The target was the MKRN2 opposite strand protein-like C-terminal domain-containing protein from Caenogastropoda, possibly a single domain of it, with this sequence: MHRQPPTSSNSPLWPDLKCFQHCDRNANIMCCCVPLVCPLCRQDTSVTPMRIPPYILPSPFIASNKARCSIVLKPTLGDFVRNYTHTADLHIGVTDSRGCCHDFDEEGFHVGGIWQQCLAIPMVTQTSLQGGLTPSSWDHSLGIFADPNNWTVQRYHERDRNCFDFVLQFLCYAGLQQVLGHKVLADKEVFCHEFLQQRTHKASQYVNLYRRVLNEGYVLDVAKF

The starting design was a 63-residue minibinder with this sequence: VRVFKASSFFFLLFYFYQVDDYTIFVFFDDDGDFEVASFENDEEGEEEEEEFRRRYLGDDDDD

Predicted structure:
Amino acid sequence: MHRQPPTSSNSPLWPDLKCFQHCDRNANIMCCCVPLVCPLCRQDTSVTPMRIPPYILPSPFIASNKARCSIVLKPTLGDFVRNYTHTADLHIGVTDSRGCCHDFDEEGFHVGGIWQQCLAIPMVTQTSLQGGLTPSSWDHSLGIFADPNNWTVQRYHERDRNCFDFVLQFLCYAGLQQVLGHKVLADKEVFCHEFLQQRTHKASQYVNLYRRVLNEGYVLDVAKF
Amino acid sequence: VRVFKASSFFFLLFYFYQVDDYTIFVFFDDDGDFEVASFENDEEGEEEEEEFRRRYLGDDDDD
Repeated sequence: MHRQPPTSSNSPLWPDLKCFQHCDRNANIMCCCVPLVCPLCRQDTSVTPMRIPPYILPSPFIASNKARCSIVLKPTLGDFVRNYTHTADLHIGVTDSRGCCHDFDEEGFHVGGIWQQCLAIPMVTQTSLQGGLTPSSWDHSLGIFADPNNWTVQRYHERDRNCFDFVLQFLCYAGLQQVLGHKVLADKEVFCHEFLQQRTHKASQYVNLYRRVLNEGYVLDVAKF
Repeated sequence: VRVFKASSFFFLLFYFYQVDDYTIFVFFDDDGDFEVASFENDEEGEEEEEEFRRRYLGDDDDD
């Protein structure tokens, strides 16, 4: 399904990636817009049958206001599709049960920002994973922990008290050390490596494919299976 | 190091679809490239899908 960009003052979101097969069962064509001419057989795609019609490749990204009781992650500058690289600086925050984002940076404590393209990690699940946390108890803990008097510009430090410290200390305050692991919540490098890396890897692979599609118009994937 | 060998046994599944007469897997292959495999919902395609799941996804649906 091709998503229409909004016409409002907000910039259009990036169109969905799609995949289809036209004439060859071993050739998957990835694109934002279906090419007018099949890259393999050169026939008009609008009037010839397709083996598999276009379907959307799900984006790993979501708007932060749609992520509830979640850790949310974005590049510090810009968005994933345009700006993410393996060396990109990342910013992190916490959403409440209504999708209200709470985060801390060099300009201080922020509430209610909307990150149009972020990775979200839901934290409130069935009791077996979260030790009995509910959206209500999550919101309560976040409301107490996220005190603007404790998370001030004057206390910001790039290495010792940054956006990751805000999130990790909140997760400890909410009692998630047993569920997530004491080492994971005690060390930002361990947290990034063991908790974030697989998700940022997925994001990187999606972005690399997206950029290839933007550059070439389509990407042809020859299946071996 | 042997972790790489174990990891190369199985691809990392990204998404799974059913679209019309096809079952479609979207995954990362051995090289970490984003790949698609599709199988028809007929007898031959179902056999190919079962082999793909077993060999590349570690899904032992032998029952």

The site on the target combined a helical face running from Gln198 to Arg212, strand residues including Asn28, Met30, Val219 and Asp221, and loops including Arg51 to Pro60 and the tail ending at Phe225. Every structure and outcome here came from computation, and no affinity was measured. The starting design could not be placed on the target with confidence. It served as the first lead, and each variant was made from the current lead and compared with it.

## Variant 1: F27L

F27L exchanged an aromatic ring in the binder's third strand for a smaller aliphatic side chain. With the complex so uncertain, Phe27 had no assignable contacts. Here the mutation kept predicted binding about steady. The variant was no easier to place, so the result said little about this position, and Phe27 stayed.

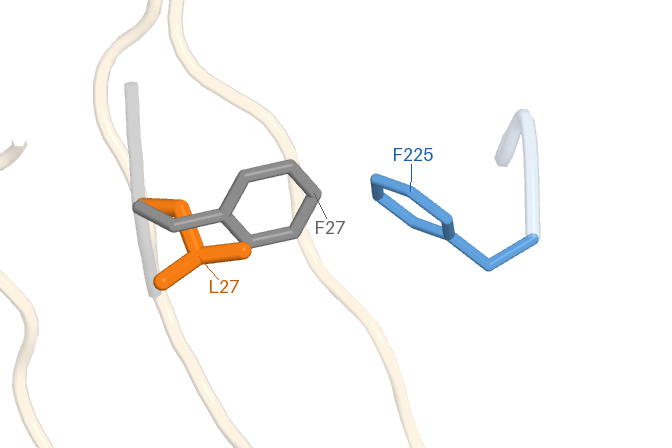
F27L near target Phe225, with the old side chain in gray, the new one in orange and target residues in blue. The close-ups each come from a single predicted structure, whose polar contacts are dashed; the text follows the consensus of the predictions, so the two can differ.

## Variant 2: G32L

G32L added a branched side chain in the binder's fourth strand, where Gly32 had no known partner. With this mutation, the modelled complex seemed more loosely bound. The binder's position remained uncertain, so contacts could not explain the decline. Glycine tolerates backbone angles and tight spaces that leucine cannot, and either might have mattered. Gly32 was retained.

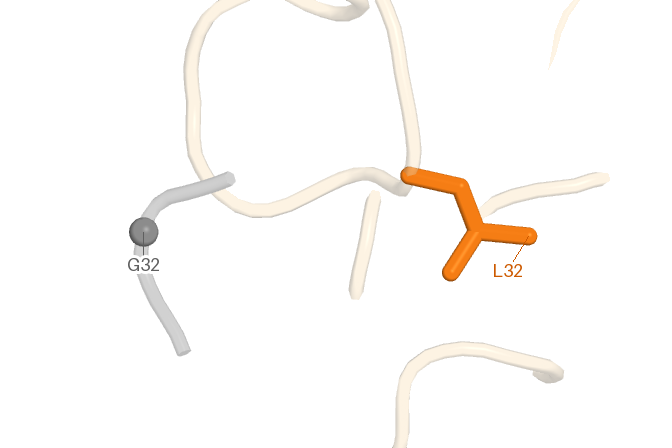
G32L, with the old binder laid onto the new pose and no target residue near enough to draw.

## Variant 3: E40Y

E40Y replaced an acid in the binder's fourth strand, also without assignable contacts, with an aromatic residue. Relative to the current lead, it seemed to leave predicted complex formation unaffected. Trading a charge for a ring still produced no dependable arrangement on the target, and the mutation was dropped.

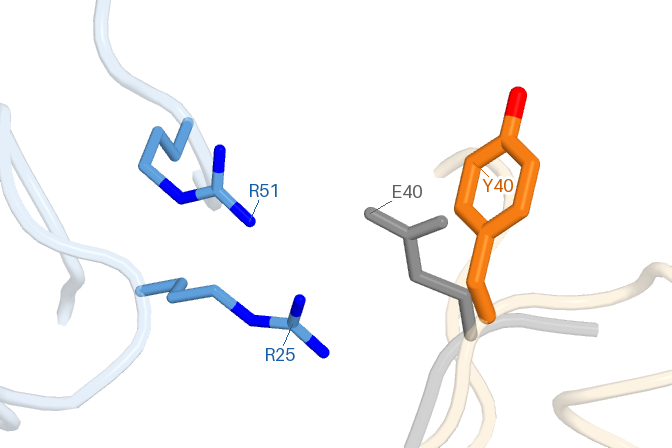
E40Y with target Arg25 and Arg51.

## Variant 4: Y17L

Y17L put a smaller, nonpolar residue in the binder's second strand, where no contacts could be established for Tyr17. Introduced into this binder, it was an improvement for predicted binding. The design now took up a credible position, with Leu17 resting against target Tyr55 and Pro58. Leucine probably fitted this hydrophobic loop surface more easily than the longer, rigid tyrosine. This variant became the current lead.

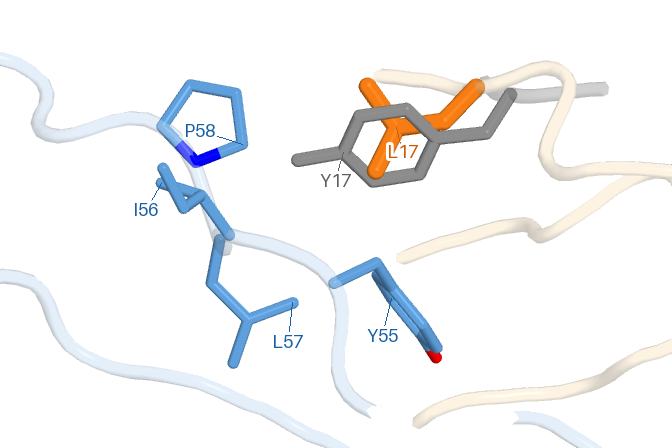
Y17L beside target Tyr55, Ile56, Leu57 and Pro58.

## Variant 5: R2K

R2K swapped one positive residue for another in the binder's first strand, where Arg2 made no consistent contact with the target. Here the mutation left expected binding about level. Lys2 did not engage the target either. Elsewhere, binder Tyr15 met target Leu57 and binder Val36 met target Met30, while binder Asp29 lost its salt bridge to target Lys224. A conservative change outside the interface plausibly had little to offer, and the lead stood.

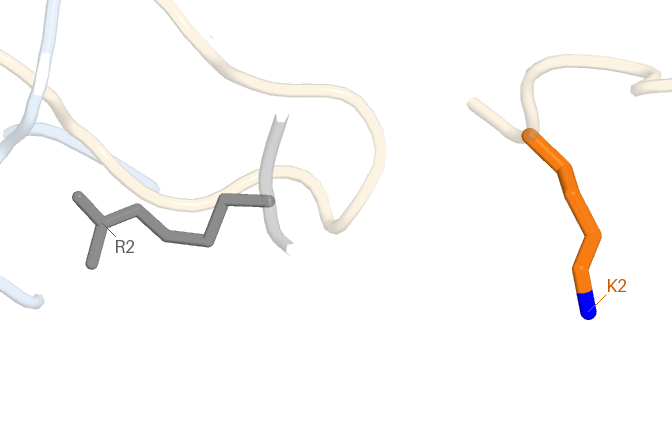
R2K, with the old binder superimposed on the new pose and no target residue close enough to show.

## Variant 6: F11A

F11A removed a ring from the binder's second strand that had leaned on target Phe225. With this mutation, the predicted complex seemed just as tightly bound. Ala11 had no lasting partner, but the binder repositioned and its Gly32 backbone formed a hydrogen bond to target Gln205. The ring's contact was apparently dispensable, or was offset by the rearrangement. The mutation was not carried forward.

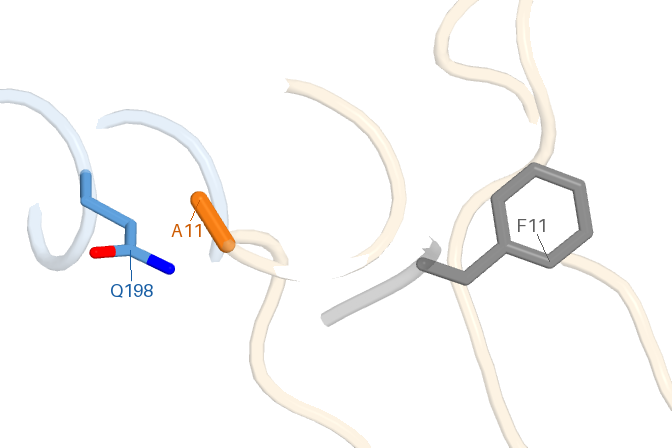
F11A and target Gln198, with the old binder laid onto the new pose.

## Variant 7: F14Y

F14Y added a hydroxyl to Phe14, which sat in the binder's second strand against target Pro60 and Lys202. Relative to the current lead, it seemed to make little difference to computed complex formation. Tyr14 hydrogen-bonded to the backbone of target Pro58, while binder Tyr15 lost its own bond to that backbone and binder Leu17 lost touch with the same proline. Binder Val19 and Asp20 gained contacts around target Ile52 and Pro53, and a backbone bond from binder Val36 to target Asn28 disappeared. Gains and losses may have cancelled, and Phe14 stayed.

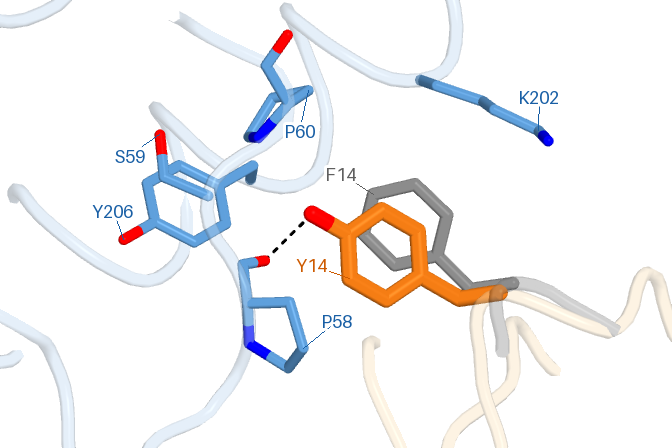
F14Y among target Pro58, Ser59, Pro60, Lys202 and Tyr206.

## Variant 8: F28S

F28S put a small polar residue in the binder's third strand, where Phe28 had lain against target Lys202 and Gln205. Introduced into this binder, it was a major setback for predicted binding. The variant could no longer be placed reliably. Lysine and glutamine have polar tips, but their methylene groups offer a ring a useful surface, which serine was probably too small to cover. The lead kept Phe28.

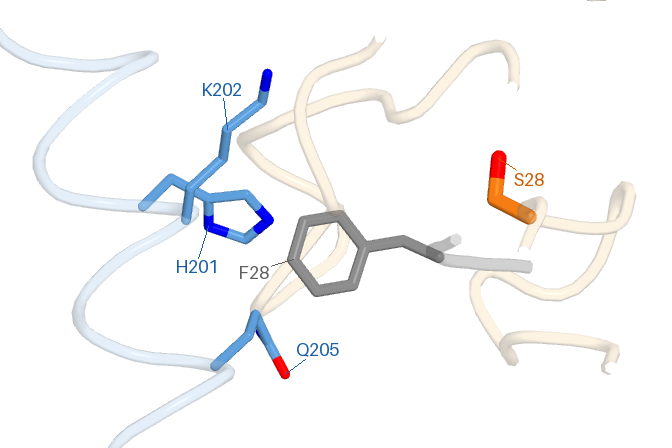
F28S with target His201, Lys202 and Gln205, the variant laid onto the earlier design's pose.

## Variant 9: L17W

L17W placed the largest aromatic side chain where binder Leu17 had touched target Tyr55 and Pro58. Here the mutation lowered predicted binding. The arrangement of the complex became uncertain again, as it had been with tyrosine at this position. Together, the three residues suggested that this spot suited a compact aliphatic group better than a bulky ring. Leu17 was kept.

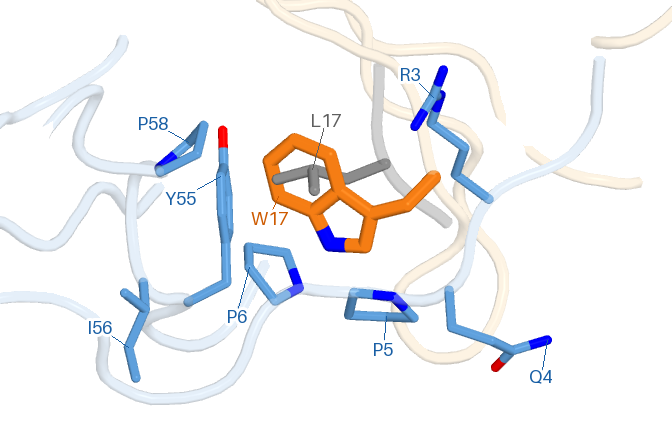
L17W with target Tyr55, Ile56 and Pro58, and the stretch from Arg3 to Pro6.

## Variant 10: Y22V

Y22V shortened a side chain in the binder's third strand that had rested on target Ile52. With this mutation, the computed complex seemed more loosely bound. No trustworthy placement emerged. Valine is hydrophobic and well suited to strands, so the loss more likely reflected the missing reach or broad face of tyrosine. The lead was unchanged.

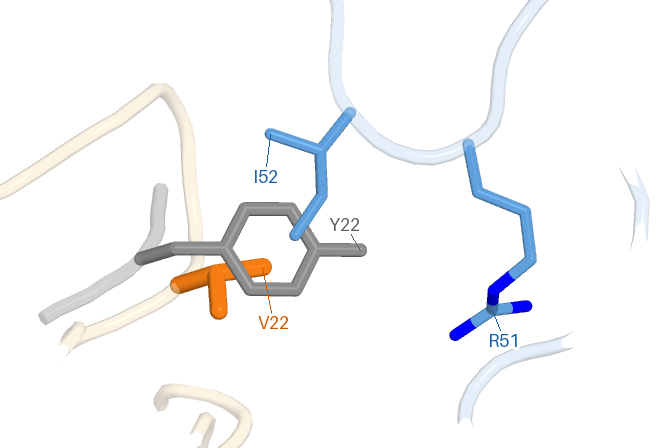
Y22V next to target Arg51 and Ile52.

## Variant 11: A6R

A6R introduced a long, positive side chain in the binder's first strand, where Ala6 had no regular contact with the target. Relative to the current lead, it seemed to favor predicted complex formation strongly. Arg6 formed a salt bridge with target Asp221, and the binder settled differently. Its Phe28 gained target Tyr206 and Leu209, and its Tyr15 gained target Leu57. Meanwhile, binder Phe11 and Phe27 left target Phe225, and binder Phe14 left target Pro60.

The charge pair may have steered the binder into a better fit, although its contribution could not be separated from the repacking. This variant, carrying Y17L and A6R, became the current lead.

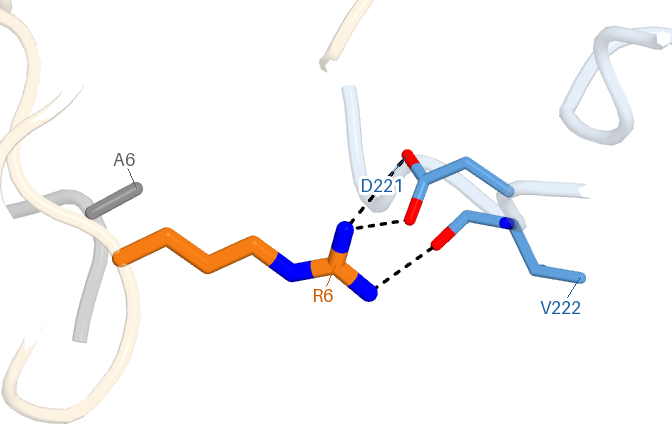
A6R near target Asp221 and Val222, with the old binder laid onto the new pose.

## Variant 12: Y22H

Y22H offered a smaller, more polar ring in place of binder Tyr22, which still touched target Ile52. Introduced into this binder, it was a large setback for expected binding. His22 maintained that contact, yet the binder moved. Its Tyr15 lost target Leu57, its Phe28 lost target Tyr206, and its Asp30 lost a hydrogen bond to target His201. New contacts from binder Asp29 and Glu35 to target Lys224, and from binder Phe34 to target Leu57, apparently did not compensate.

Merely touching Ile52 was therefore not enough. The valine and histidine results both suggested that the full tyrosine side chain helped hold the wider interface in register, and Tyr22 stayed.

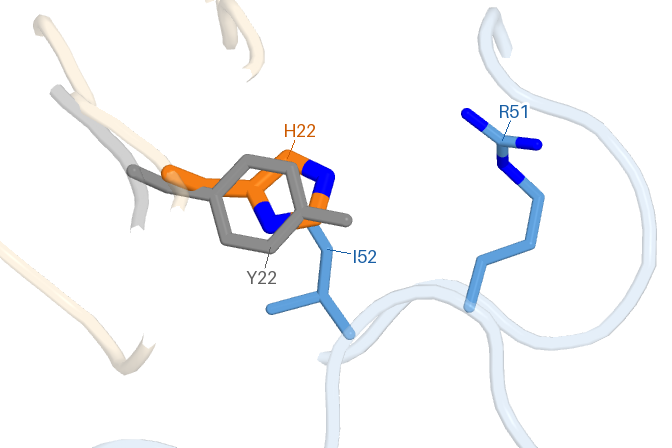
Y22H beside target Arg51 and Ile52.

## Variant 13: G32D

G32D placed an acid at binder Gly32, whose backbone now hydrogen-bonded to target Arg212. Here the mutation sharply lowered predicted binding. Despite the nearby positive charge, the variant had no dependable position on the target. Since leucine had also fared worse, the likely difficulty was giving up glycine's small size or backbone freedom. The mutation was discarded.

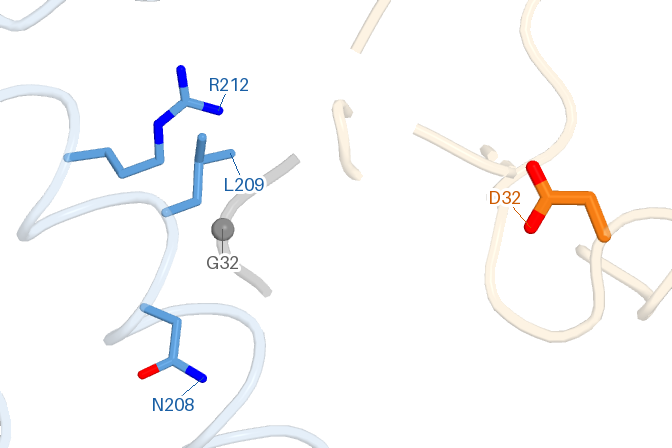
G32D with target Asn208, Leu209 and Arg212, the variant laid onto the earlier design's pose.

## Variant 14: F14Q

F14Q put a flexible amide in place of binder Phe14, which in the current lead lay against target Lys202 and Tyr206. With this mutation, the modelled complex seemed more tightly bound. Gln14 stayed against Lys202 and hydrogen-bonded both to its backbone and to target Gln205. Nearby, binder Leu12 met target His201, and binder Leu13 made a backbone hydrogen bond to target Lys202.

Tyrosine had added a polar group without benefit in an earlier lead, so polarity alone seemed insufficient. Glutamine probably had the right length and flexibility to bond with the helix. F14Q joined Y17L and A6R in the current lead.

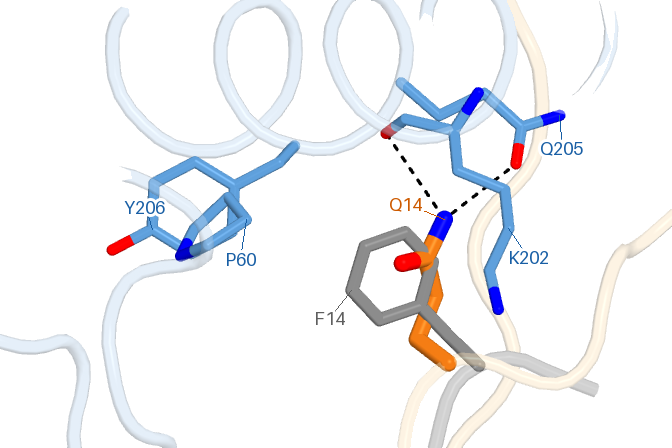
F14Q among target Pro60, Lys202, Gln205 and Tyr206.

## Variant 15: G32D

G32D was tried again, now alongside Gln14, with the binder's Gly32 backbone still bonded to target Arg212. Relative to the current lead, it seemed to disfavor predicted complex formation heavily. Once more the binder could not be reliably placed. The gain at position 14 did not offset the apparent need for glycine, and Gly32 remained.

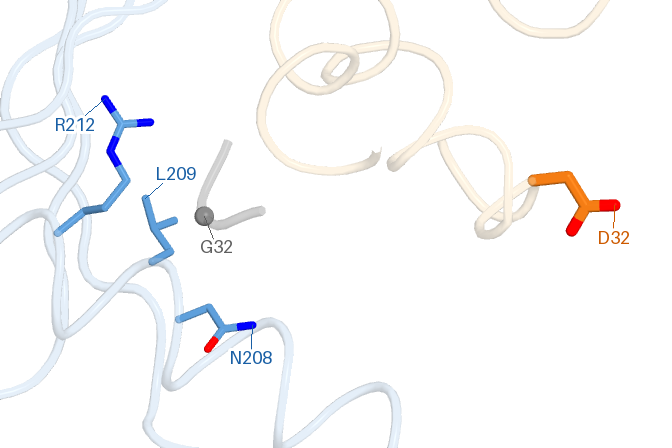
G32D near target Asn208, Leu209 and Arg212, with the variant superimposed on the earlier design's pose.

## The resulting design

The best design carried A6R, F14Q and Y17L. It was predicted to bind far better than the start, with a confidently modelled interface, and had this sequence: VRVFKRSSFFFLLQYFLQVDDYTIFVFFDDDGDFEVASFENDEEGEEEEEEFRRRYLGDDDDD

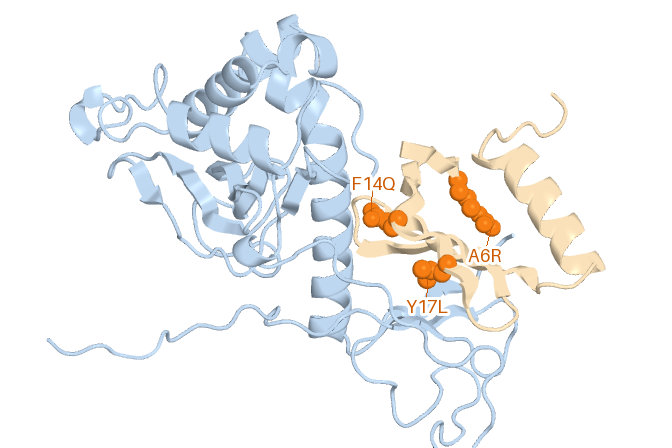
The whole final complex, with the target in pale blue, the binder in pale orange and the side chains that differ from the start as orange spheres.

## What the predictions favored

Along the target loop, the predictions favored well-fitted hydrophobic side chains: a compact leucine at binder position 17 against target Tyr55, and tyrosine at binder position 22 against target Ile52. On the target helix, they favored phenylalanine at binder position 28, against Gln205, Tyr206 and Leu209, and glutamine at binder position 14, bonding to Lys202 and Gln205. Binder position 32, beside target Arg212, did best as glycine. Arginine was favored at binder position 6, although its salt bridge to target Asp221 was not among the final model's contacts, leaving its role uncertain.

Other contacts appeared in that model but were never tested by mutation. Binder Tyr15 lay against target Leu57 and Pro58, binder Asp30 bonded to the target helix, and binder Asp33 paired with target Arg212. Binder Phe34 covered a patch including target Met30, Leu209 and Val219, while binder Phe4, Phe52 and Tyr56 gathered around target Phe225.

Within the binder, the predictions argued against bulky rings at position 17, smaller replacements at positions 22 and 28, and added side chains at position 32, even one whose charge looked complementary to the target.